Design review of a minibinder against TusC

The target was TusC from Alkalimarinus, a subunit of a sulfurtransferase complex. The site was a largely helical surface bordered by loops, with a hydrophobic middle and charged side chains around the rim.

Target sequence: MREVSRKKIVVILSQSPYGGSLAREAIDYCLAAAAFEQDLQLIFTSDAVLQLLNDQQPQSIHQKNISKTLSALPIYGVDNFYVDQEALADLGLSEKDLCLPVSIVNANEMTELLANASHTLNF

The starting design was a helical minibinder of 78 residues: SSMREAIELVRRILEAHDDLVDAFLEVIRHFSPEDRRRVAARRAAGLRRLAERAPRLREAYLDAARRIEERFEELERQ

All structures and binding effects described here were computed, and none was measured.

Variant 1. L14M changed a leucine in binder helix 1 that lay against target Leu31 and Lys68 and made a backbone hydrogen bond to the lysine. Computed binding went up, and this became the running best. Methionine kept those contacts and also reached target Ala72, probably because its longer, flexible chain fitted the hollow better. Elsewhere, binder Val10 picked up target Ala32, while binder Arg42 lost its salt bridge to target Glu37.

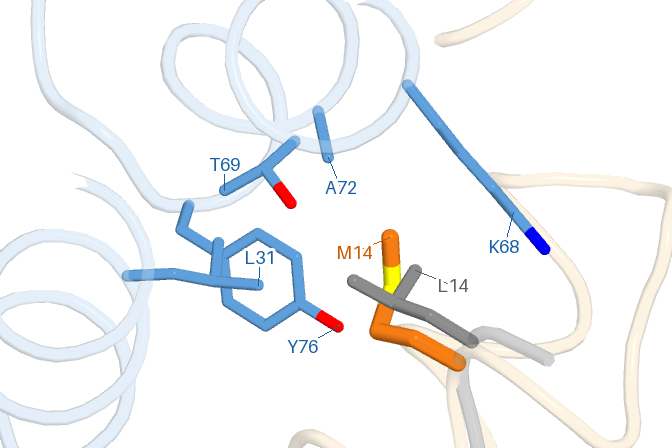
L14M is shown with the old side chain in gray, the new one in orange, and target Leu31, Lys68, Thr69, Ala72 and Tyr76 in blue. These views use one predicted model apiece and draw its polar contacts as dashes; the description keeps to bonds found in a majority of the models.

Variant 2. L20D put aspartate in helix 2, where leucine had nestled among target Lys68, Ser71, Ala72 and Ile75. The result was a large predicted loss. The binder could no longer be placed reliably, so the new contacts were unknown. A likely cause was the cost of stripping water from a charged group on a mostly nonpolar patch.

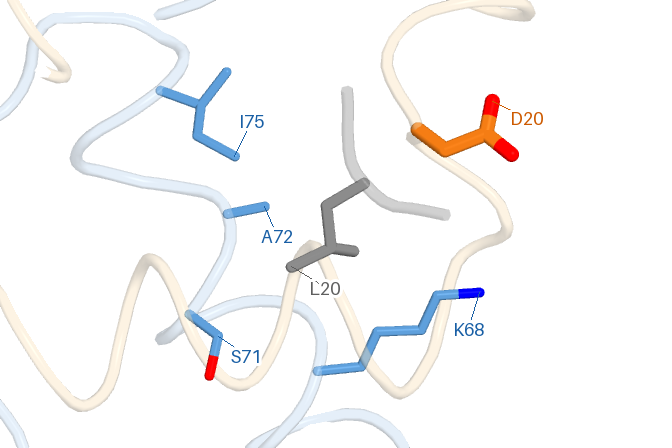
L20D is laid onto the earlier design's pose, beside target Lys68, Ser71, Ala72 and Ile75.

Variant 3. F24S replaced a helix 2 ring that rested on target Ile75 and Tyr76. The edit was predicted to destabilize the complex. Serine touched only Tyr76, and binder Met14 lost its backbone hydrogen bond to target Lys68. New contacts elsewhere apparently did not make up for the missing hydrophobic surface.

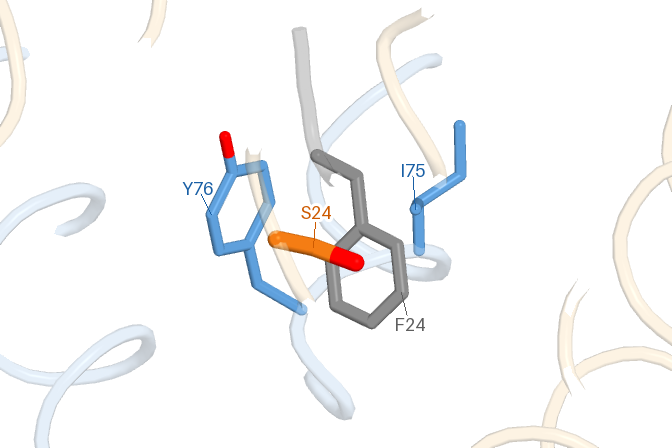
F24S is shown with target Ile75 and Tyr76.

Variant 4. L47Y enlarged a helix 3 leucine that sat on target Pro74 and Ile75. Computed binding went down sharply. Tyrosine kept both contacts and added a hydrogen bond to the Ile75 backbone, but binder Leu20 lost target Ile75 and binder Tyr61 lost target Pro74. The bulkier ring may have disturbed its neighbours' packing by more than a hydrogen bond could repay.

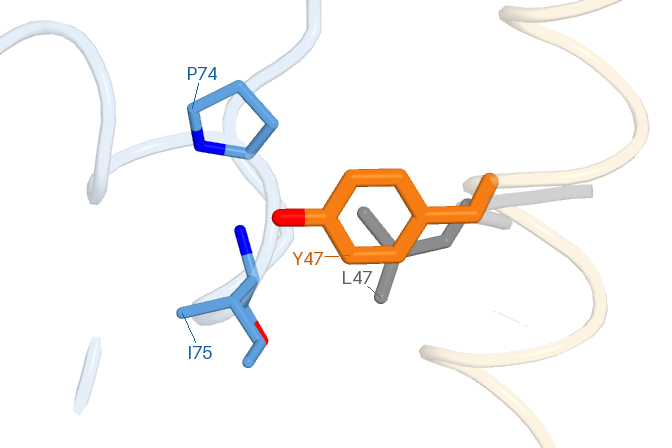
L47Y is shown with target Pro74 and Ile75.

Variant 5. M14V shortened the helix 1 methionine that spanned target Leu31, Lys68 and Ala72. A large predicted loss followed. Valine only grazed target Leu31 and Tyr76, and binder His17 and Leu20 also let go of target Lys68. A short, branched side chain probably could not reach as far as leucine or methionine.

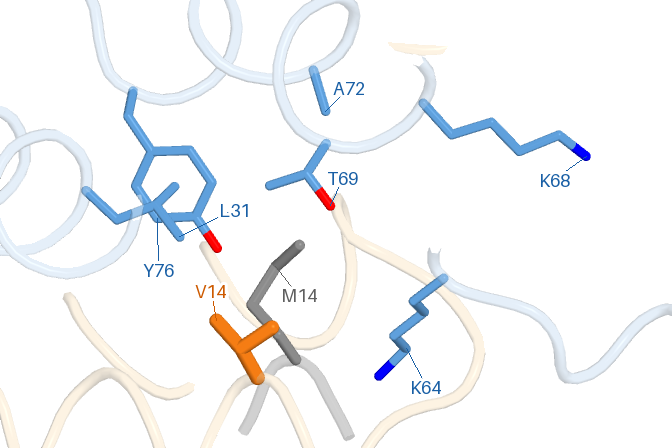
M14V is shown with target Leu31, Lys64, Lys68, Thr69, Ala72 and Tyr76.

Variant 6. L50M exchanged a helix 3 leucine in contact with target Pro74, Asp79 and Pro101. This was predicted to destabilize the complex strongly. Methionine held the latter two but lost Pro74, although binder Arg42 regained its salt bridge to target Glu37. Leucine's branched shape may have suited the space between the prolines better.

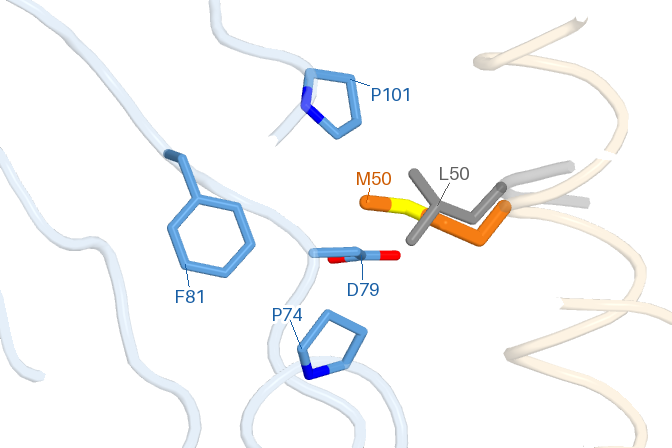
L50M is shown with target Pro74, Asp79, Phe81 and Pro101.

Variant 7. R42Y replaced a helix 3 arginine that, in the running best, lay near the like charge of target Arg6. Computed binding fell steeply. Tyrosine found no lasting partner on the target. The contacts did not explain so large a loss, though the arginine may have been useful near target Glu37, with which it paired in several other designs.

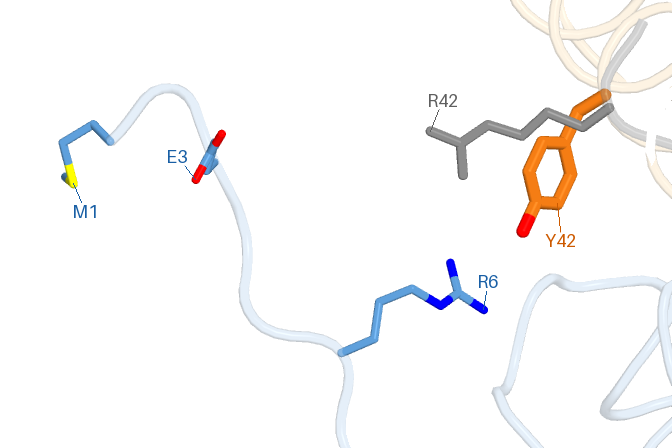
R42Y is shown with target Met1, Glu3 and Arg6.

Variant 8. M14W placed tryptophan in helix 1, where methionine met target Leu31, Lys68 and Ala72. The predicted loss was large. The binder shifted, with the indole against target Leu31, Lys64 and Thr69 and the backbone hydrogen bond moved to Lys64. Binder Met3 left target Tyr29, and binder His17 and Leu20 left target Lys68. The ring was probably too bulky for the original fit.

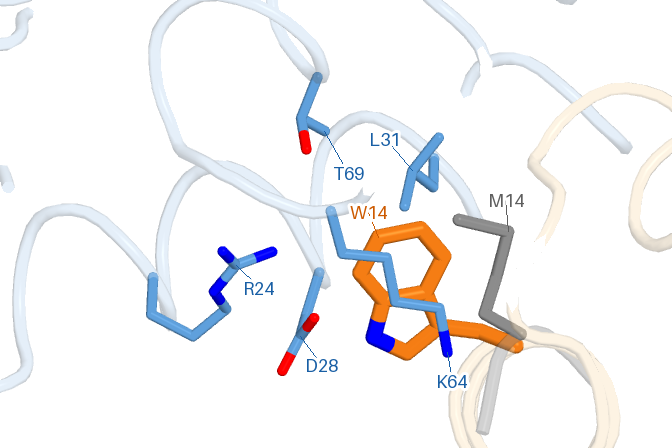
M14W is shown with the old binder laid onto the new pose, near target Arg24, Asp28, Leu31, Lys64 and Thr69.

Variant 9. F31Y added a hydroxyl to the ring in the loop after helix 2, which leaned on target Phe36. Computed binding dropped substantially. Tyrosine hydrogen-bonded to the backbone of target Ala35 in place of that packing, and binder Arg53 lost its bond to the backbone of target Asp79. The aromatic contact seemed to be worth more than the polar one.

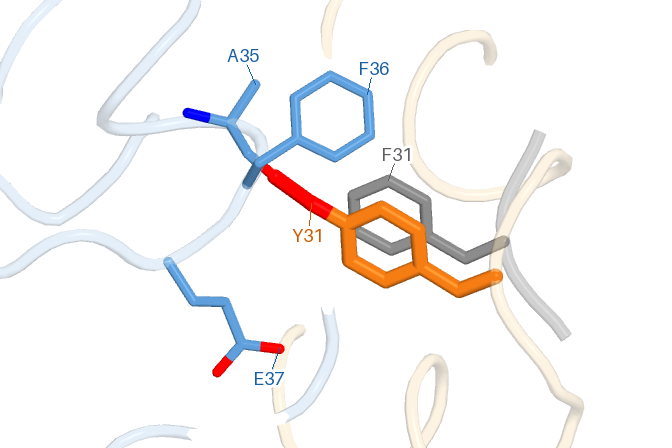
F31Y is shown with target Ala35, Phe36 and Glu37.

Variant 10. A6G removed the helix 1 methyl group that touched target Phe36. It brought a large predicted loss. Glycine hardly reached the ring, binder Met3 lost target Tyr29, and binder Arg11 lost a salt bridge to target Asp28. Glycine's flexibility may also have loosened the helix.

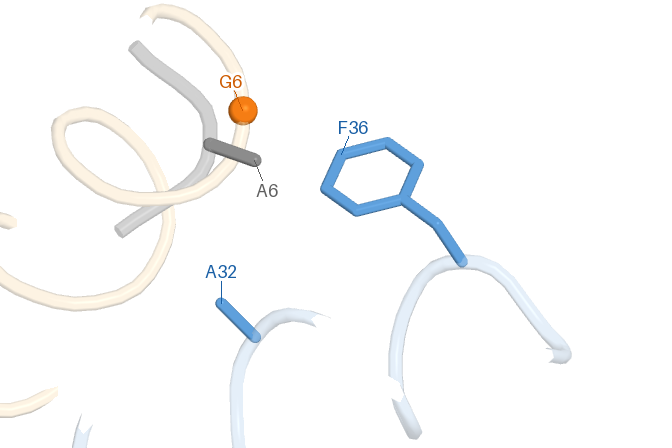
A6G is shown with target Ala32 and Phe36.

Variant 11. F24L put leucine in place of the helix 2 ring over target Ile75 and Tyr76. Computed binding went down. Leucine contacted Tyr76 and made a backbone hydrogen bond to it but missed Ile75, while binder Met14 came away from target Lys68 and Ala72. Together with F24S, this suggested that covering both target residues took the breadth of a ring.

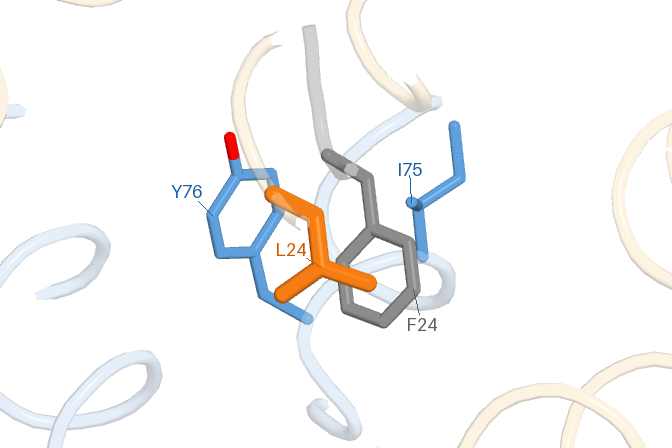
F24L is shown with target Ile75 and Tyr76.

Variant 12. R11L replaced a helix 1 arginine that formed a salt bridge with target Asp28 while lying close to target Arg24. The edit was predicted to destabilize the complex greatly. Leucine still touched Asp28 but could not pair with its charge, and binder Val10 lost target Ala32. The salt bridge probably outweighed any repulsion between the arginines.

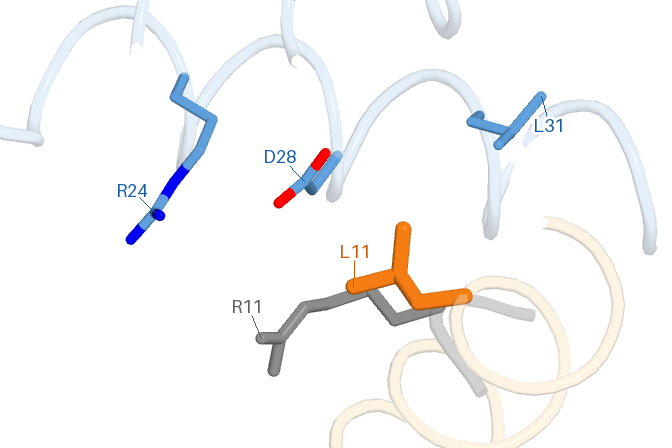
R11L is shown with target Arg24, Asp28 and Leu31.

Variant 13. V10T swapped a methyl for a hydroxyl on the helix 1 valine facing target Leu31 and Ala32. The outcome was a large predicted loss. Threonine retained only Ala32, and binder Met14 moved its backbone hydrogen bond from target Lys68 to Lys64. Since valine and threonine are similar in shape, polarity was the likely problem.

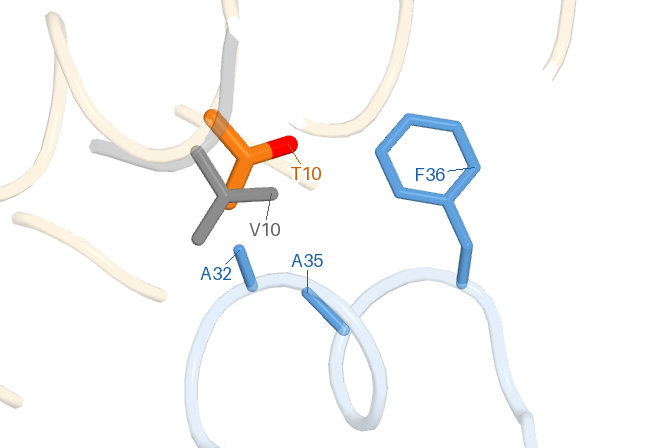
V10T is shown with the old binder laid onto the new pose, beside target Ala32, Ala35 and Phe36.

Variant 14. L57H changed a leucine in the loop between helices 3 and 4 that only brushed target Cys99, Leu100 and Pro101. It gave a predicted gain and was carried forward with L14M as the running best. Histidine hydrogen-bonded to the Cys99 backbone and settled against Leu100 and Pro101. A flat, polar ring plausibly suited a loop offering both exposed backbone and nonpolar surface. Binder Phe24 also gained a backbone hydrogen bond to target Tyr76, and binder Arg42 paired again with target Glu37.

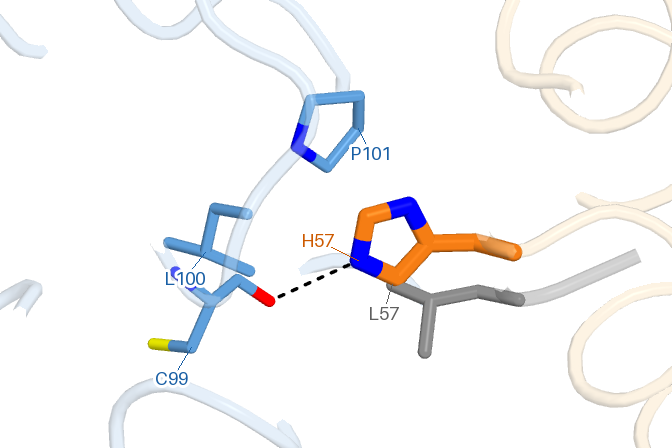
L57H is shown with target Cys99, Leu100 and Pro101.

Variant 15. R38N replaced a helix 3 arginine that formed a salt bridge with target Glu37. Computed binding was about unchanged, and the edit was not kept. Asparagine made no persistent target contact. The bridge may have been dispensable because binder Arg42 engaged the same glutamate.

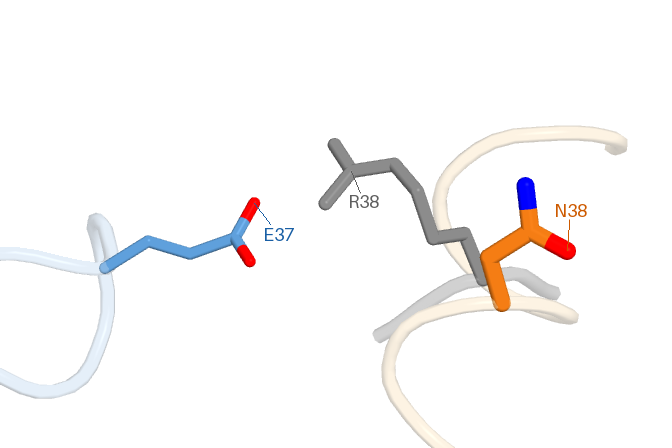
R38N is shown with target Glu37.

Variant 16. L20T put threonine at the helix 2 position touching target Lys68, Ser71, Ala72 and Ile75. Predicted binding stayed roughly level, and the running best was retained. Threonine kept Lys68 and Ala72, while binder Met14 gained target Tyr76. This suggested that aspartate's charge, more than its size, lay behind the earlier loss, although that variant lacked L57H.

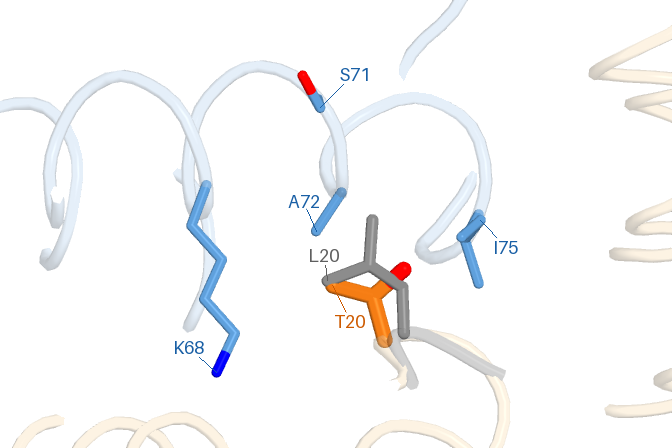
L20T is shown with target Lys68, Ser71, Ala72 and Ile75.

The best design overall carried L14M and L57H, which together gave a large predicted gain over the start and a confidently modelled interface.

Final sequence: SSMREAIELVRRIMEAHDDLVDAFLEVIRHFSPEDRRRVAARRAAGLRRLAERAPRHREAYLDAARRIEERFEELERQ

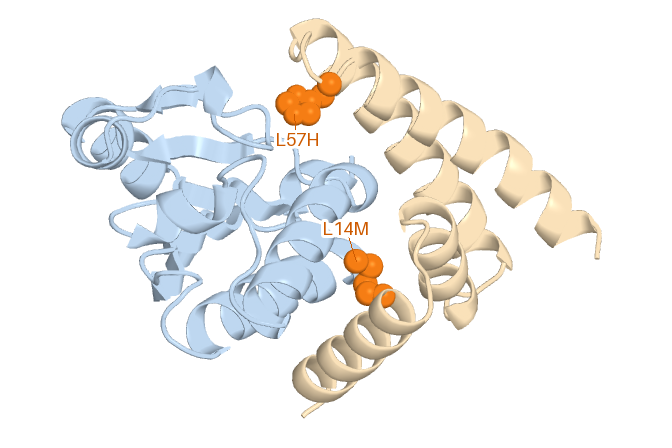
The final complex is shown with the target in pale blue, the binder in pale orange, and the side chains changed by L14M and L57H as orange spheres.

The predictions favored a closely fitted hydrophobic core. Binder position 14 did best with methionine reaching target Leu31, Lys68 and Ala72, ahead of leucine and far ahead of valine or tryptophan. Around target Pro74, Ile75 and Tyr76, they favored binder Phe24, Leu47 and Leu50. Against target Leu31, Ala32 and Phe36, they preferred nonpolar binder Ala6, Val10 and Phe31.

At the rim, the predictions favored binder His57 beside the backbone of target Cys99, and arginines at binder positions 11 and 42, near target Asp28 and Glu37. Binder position 38 tolerated asparagine, and position 20 tolerated threonine. The binder changes to avoid, by computed binding, were negative charge at 20, glycine at 6, smaller side chains at 24, methionine at 50, and hydroxyl-bearing replacements at 10, 31 and 47, even where they added a hydrogen bond.